# Nanobody variants against a RelE/ParE family toxin

The target was a type II toxin-antitoxin system RelE/ParE family toxin from Segatella.

Target sequence: MEIEWSLLASRQLNDVLDFVATEYGSITARKVFDKFDANVNSLLRNPNRGILDSDLSDSQFTVRHLQLFPNVLYYVVKGDSIIISAVMHYKQSPQTVYKTVMQSLERYR

Starting nanobody: QVQLQESGGGLVQAGGSLRLSCAASGYTVSNGINGWYRQAPGKEREFVAAISRRGSTNYADSVKGRFTISRDNAKNTVYLQMNSLKPEDTAVYYCAAFWATPSSLQRYWGQGTQVTVSS

All structures and binding outcomes here were predicted by computation, and none was measured.

## F98I/L105M

The CDR3 replacements F98I/L105M were predicted to destabilize the complex severely. In the starting nanobody, Phe98 lay against the target's Leu17, Ala29, Arg30 and Phe33, and Leu105 against its Trp5, Leu13, Phe33 and Asp37. The variant could not be placed reliably. Both new side chains were still hydrophobic, suggesting that shape mattered too. The start remained the working design.

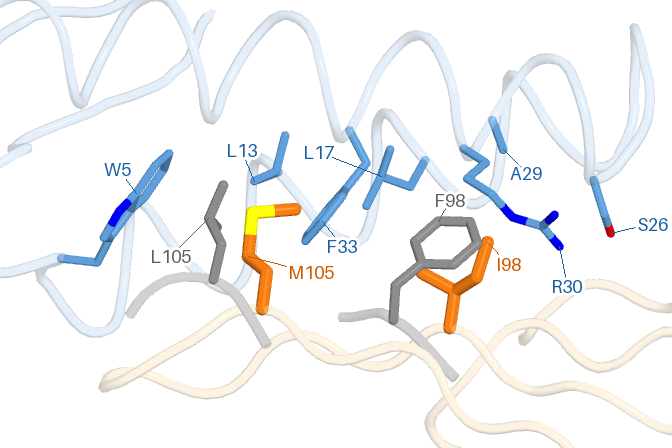
F98I/L105M near target Trp5, Leu13, Leu17 and Phe33, with old side chains in gray, new ones in orange and target residues in blue. Here and below, any dashes link polar atoms that lie close in one sampled model; the description keeps to bonds found in a majority of the models.

## R53K/S56Y

With R53K/S56Y in CDR2, the nanobody was expected to be a far weaker binder. Arg53 had formed salt bridges with target Asp15 and Asp18 and a hydrogen bond to the backbone of target Asn14, while Ser56 touched target Thr22. No dependable binding geometry emerged to show whether lysine's more limited hydrogen bonding or tyrosine's bulk was responsible.

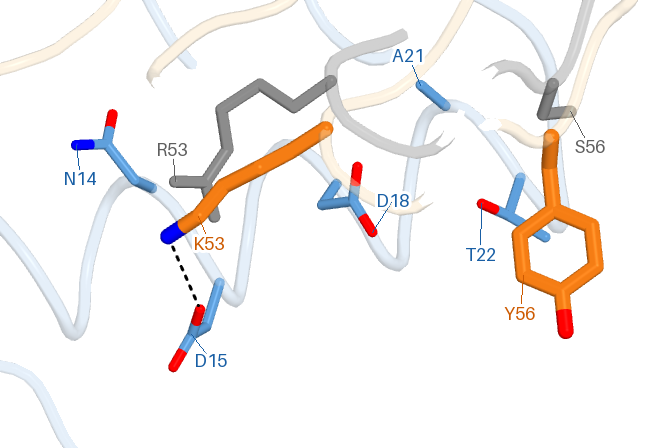
R53K/S56Y beside target Asn14, Asp15, Asp18 and Thr22.

## N31D/S52T

N31D/S52T was predicted to bind better and became the working design. Neither residue at CDR1 position 31 kept steady contact with the toxin. In CDR2, Ser52 had only grazed target Asp18, Ala21 and Thr22, whereas Thr52 settled against Ala21. Its extra methyl group may have helped, although the replacements were not tested separately. The gain came despite a lost hydrogen bond between binder Asn58 and target Ser26.

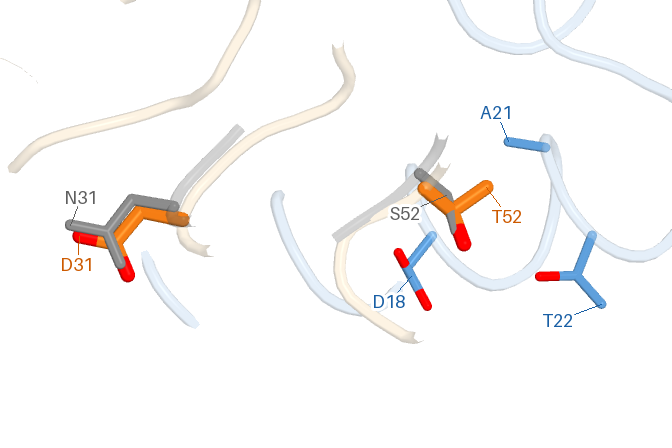
N31D/S52T with target Asp18, Ala21 and Thr22.

## S56G/P102A

Shortening two side chains through S56G/P102A was predicted to diminish binding sharply. Gly56 lost the serine's contact with target Thr22. In CDR3, Ala102 preserved the backbone hydrogen bond to target Trp5 but gave up proline's packing against target Leu7. Either loss, or greater loop flexibility, could have contributed.

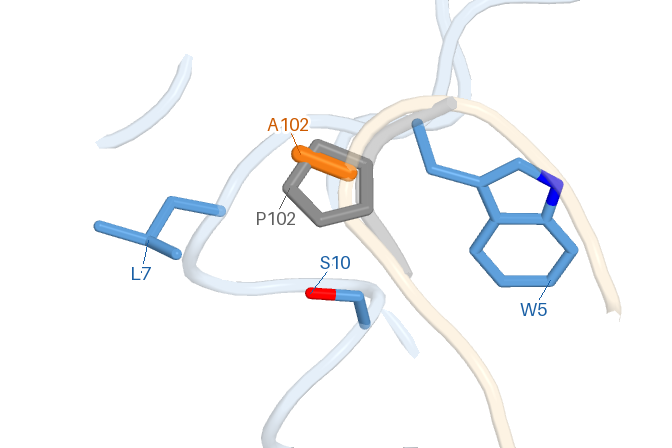
P102A next to target Trp5, Leu7 and Ser10.

## P102Y

The single replacement P102Y gave a variant predicted to bind much worse. Tyrosine still reached target Leu7, but the main-chain hydrogen bond to Trp5, on a strand of the toxin, disappeared. Accommodating the large ring may have pulled the CDR3 backbone away from that strand.

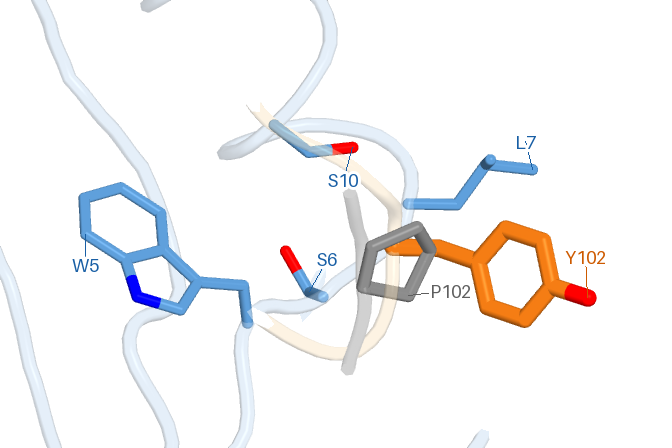
P102Y alongside target Trp5, Ser6, Leu7 and Ser10.

## F98V

F98V was also predicted to destabilize the complex greatly. Phenylalanine had spanned two target helices, touching Leu17 on one and Ala29, Arg30 and Phe33 on the other. Valine reached only Phe33, probably leaving the space underfilled. Binder Arg107 no longer sat close to the like-charged target Arg30, but any relief was evidently too small to compensate.

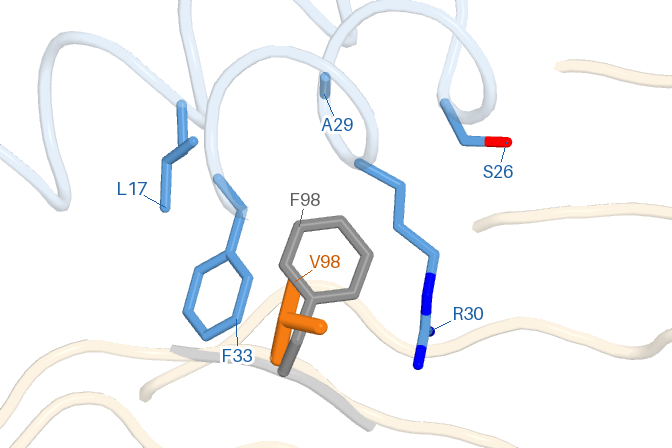
F98V among target Leu17, Ala29, Arg30 and Phe33.

## R107L

In CDR3, R107L was predicted to boost binding, and it joined N31D/S52T in the working design. Arg107 had touched target Phe33 and formed salt bridges with target Asp34 and Asp37, but it also brought positive charge near target Arg30. Leucine rested against both Arg30 and Phe33. Removing the repulsion and adding nonpolar packing apparently outweighed the lost salt bridges.

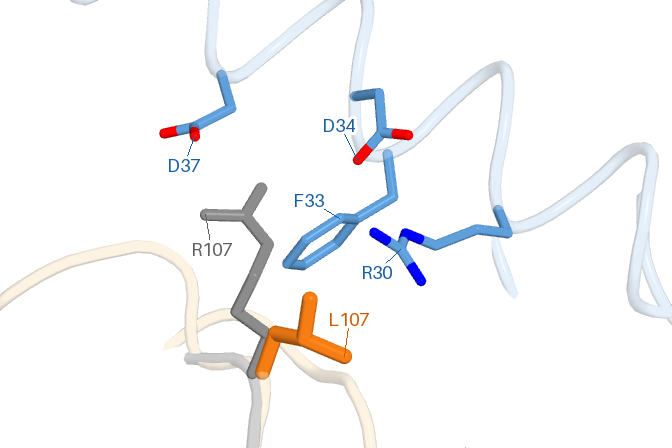
R107L facing target Arg30, Phe33, Asp34 and Asp37.

## S56R/N58R

The CDR2 variant S56R/N58R was expected to be a much weaker binder. Ser56 had lain against target Thr22, while Asn58 touched target Gly25 and hydrogen-bonded to the backbone of target Ser26. The variant had no trustworthy placement. Two long, charged side chains may have been too much for this close approach to the turn between the toxin's helices.

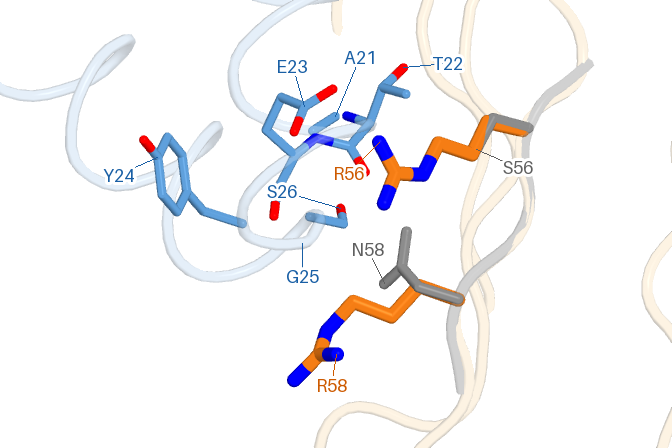
S56R/N58R laid onto the earlier design's pose, near target Thr22, Gly25 and Ser26.

## R53I/R54K

R53I/R54K was predicted to leave binding about the same and was not carried forward. The salt bridges from Arg53 to target Asp15 and Asp18, and from Arg54 to Asp18, all vanished. Ile53 nevertheless packed against target Asn14 and Asp18, and both new residues hydrogen-bonded to Asp18 through their backbones. Packing and main-chain bonding thus seemed to matter more here than charge pairing.

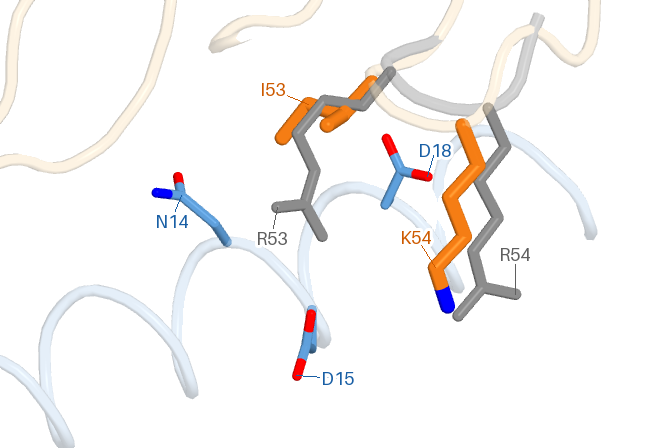
R53I/R54K opposite target Asn14, Asp15 and Asp18.

## L105K/L107W

Together, L105K/L107W were predicted to diminish binding drastically. Leu105 had nestled among target Trp5, Leu13, Phe33, Phe36 and Asp37, with Leu107 against target Arg30 and Phe33. Burying a lysine in such nonpolar surroundings is generally costly, and tryptophan may have crowded its site. With no reliable model of this complex, both explanations remained conjecture.

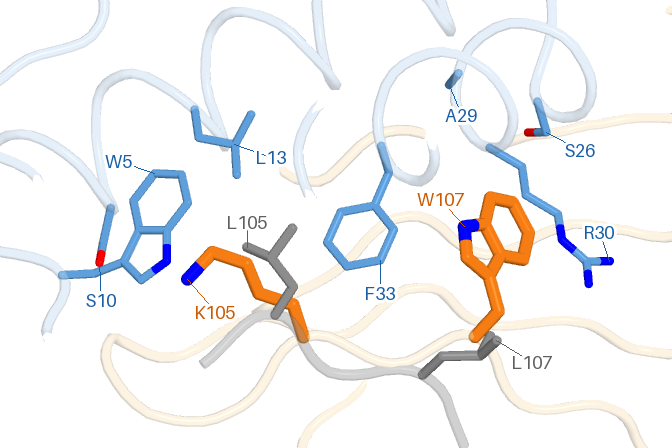
L105K/L107W with target Trp5, Leu13, Arg30 and Phe33.

## R54H/P102R

The R54H/P102R variant was expected to bind about as well as the working design, which stayed unchanged. His54 traded a salt bridge with target Asp18 for packing against it. Arg102 retained proline's contacts with target Trp5 and Leu7, adding a salt bridge to target Glu4 and hydrogen bonds to the target's Trp5 backbone and Tyr108. These additions brought no net gain, perhaps because polar contacts compete with water or because the replacements offset each other.

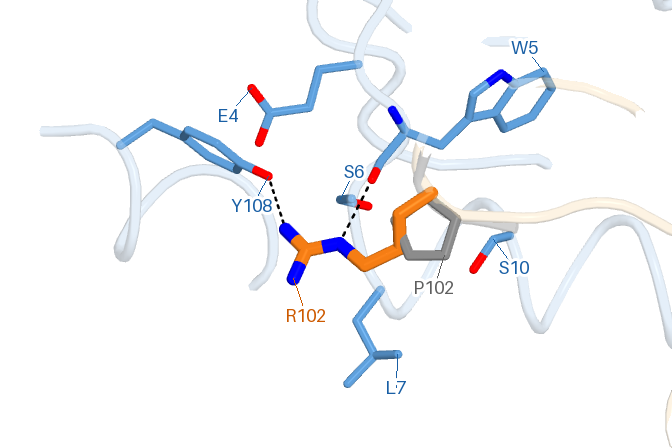
P102R amid target Glu4, Trp5, Leu7 and Tyr108.

## Q106P/L107R

Q106P/L107R, in CDR3, was predicted to bind far worse. Gln106 had only brushed target Phe33, while Leu107 packed against target Arg30 and Phe33. The variant found no convincing position on the toxin. Because earlier designs had docked with Arg107, distortion of the loop by proline was a plausible cause, though it was not isolated.

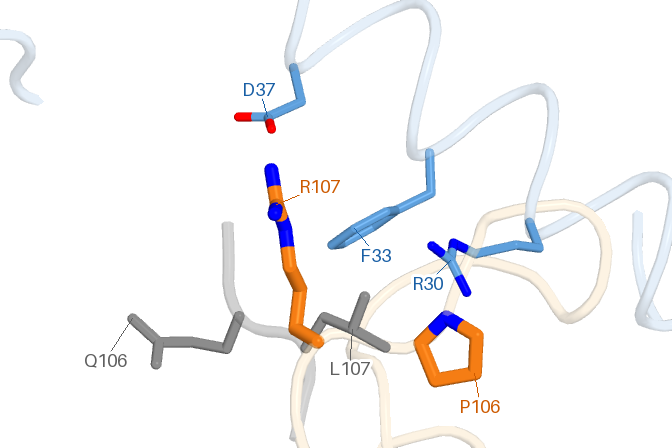
Q106P/L107R superimposed on the earlier design's pose, by target Arg30, Phe33 and Asp37.

## F98M/S104M

Introducing two methionines into CDR3 with F98M/S104M was predicted to destabilize the complex badly. Phe98 had sat between the target's helices, whereas Ser104 made only glancing contact with target Trp5. The new contacts could not be established. Loss of the aromatic ring would fit the F98V result, although Met104 may also have contributed.

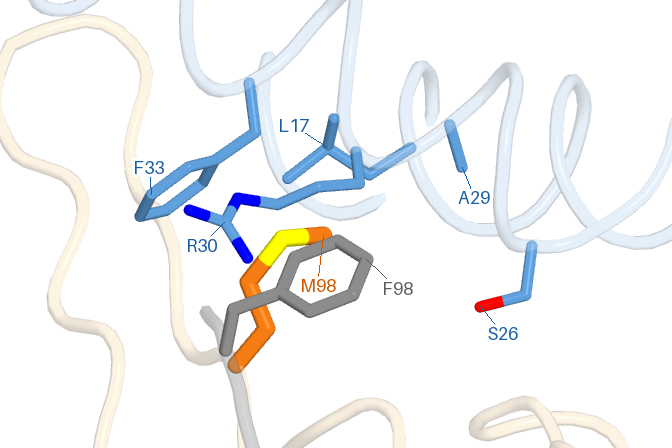
F98M overlaid on the earlier design's pose, near target Leu17, Ala29, Arg30 and Phe33.

## P102Q/S104G

P102Q/S104G was predicted to stabilize the complex, and both replacements entered the working design. Gln102 kept the backbone hydrogen bond to target Trp5 and lay along target Trp5, Ser6 and Leu7, where proline had packed only against Leu7. Gly104, like serine, scarcely met Trp5. Broader packing or a more pliable loop could explain the gain, which came even as binder Arg54 lost its salt bridge to target Asp18.

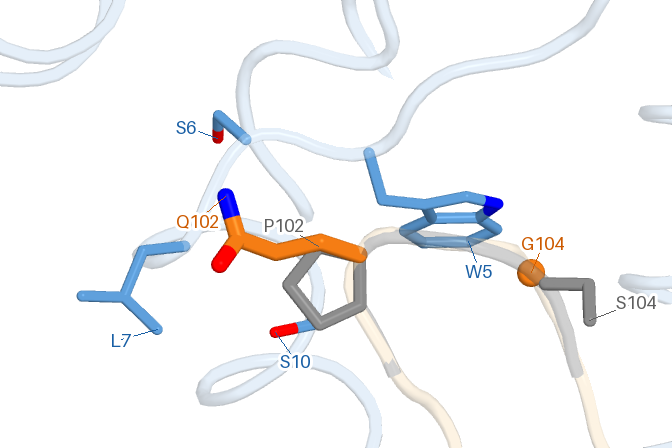
P102Q/S104G beside target Trp5, Ser6, Leu7 and Ser10.

## I33W

With I33W in CDR1, the nanobody was expected to be a weaker binder. Isoleucine had touched only target Leu17, while tryptophan also reached target Asn14 and Asp18. Elsewhere, binder Asn58 regained a hydrogen bond to target Ser26, but binder Ser56 lost contact with target Thr22. The larger ring may have shifted CDR2, so that its added contacts came at the expense of overall fit.

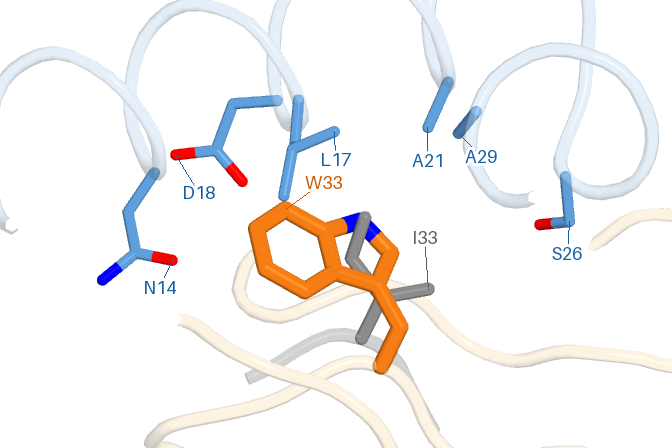
I33W near target Asn14, Leu17 and Asp18.

## R54Y/S56T

Predicted binding was essentially unchanged by R54Y/S56T, and the pair was not kept. Tyr54 leaned on target Asp18 in place of Arg54's backbone hydrogen bond to it, and Thr56 maintained serine's contact with target Thr22. This suggested a permissive position 54 and room for an extra methyl group at 56.

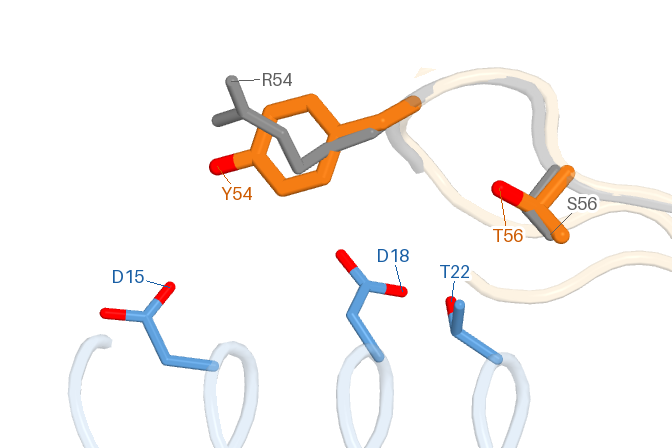
R54Y/S56T alongside target Asp15, Asp18 and Thr22.

## T52Y/F98R

T52Y/F98R was predicted to diminish binding steeply. Thr52 had fitted against target Ala21, and Phe98 against target Ala29, Arg30 and Phe33. The variant yielded no credible bound arrangement. Tyrosine may have been too large for its site, and arginine would have brought charge into a largely nonpolar patch beside the positive Arg30.

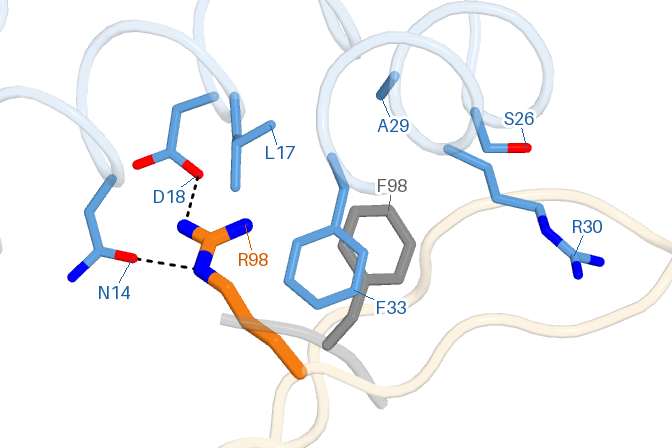
F98R among target Leu17, Ala29, Arg30 and Phe33.

## N31D/S52T/P102Q/S104G/R107L

The best design overall carried N31D/S52T/P102Q/S104G/R107L. It was predicted to bind far better than the starting nanobody, and its interface was modelled with confidence.

Final sequence: QVQLQESGGGLVQAGGSLRLSCAASGYTVSDGINGWYRQAPGKEREFVAAITRRGSTNYADSVKGRFTISRDNAKNTVYLQMNSLKPEDTAVYYCAAFWATQSGLQLYWGQGTQVTVSS

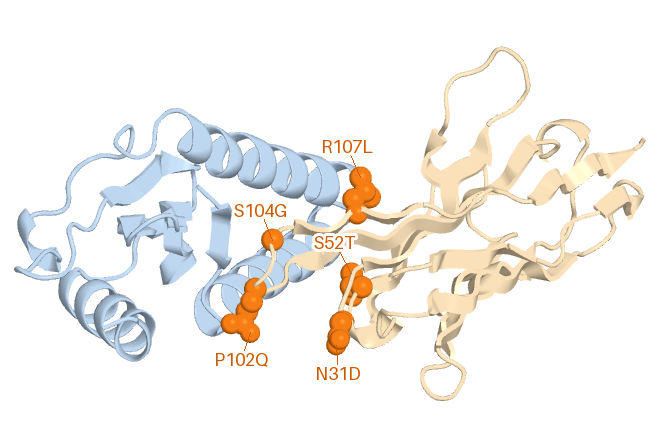
The whole final complex, with the target in pale blue, the binder in pale orange and side chains that differ from the start as orange spheres.

## What the predictions favored

The predictions favored a hydrophobic CDR3 cluster around target Phe33: an aromatic ring at binder position 98 and leucines at 105 and 107. Every variant lacking Phe98 fared far worse, as did both lacking Leu105, although that leucine was never replaced alone. Beside target Arg30, leucine at 107 was preferred to a salt-bridging arginine.

At binder position 102, the favored variants kept both the backbone hydrogen bond to target Trp5 and packing against target Leu7. Proline, arginine and glutamine all did so, and the best design paired glutamine with Gly104. Binder Ala100, against target Ser10, Leu13 and Asn14, and framework Phe47, against target Ser26 and Ile27, also formed part of the interface but were not varied.

In CDR1 and CDR2, the predictions favored modest side chains: Ile33, Thr52, serine or threonine at 56, and Asn58. Positions 53 and 54 could do without their salt bridges when contact with target Asp18 survived. The clearest things to avoid were a small side chain at 98, tyrosine at 102 and tryptophan at 33. Paired replacements also argued, less directly, against positive charge at 98 or 105, proline at 106, and bulky residues at 52, 56 or 58.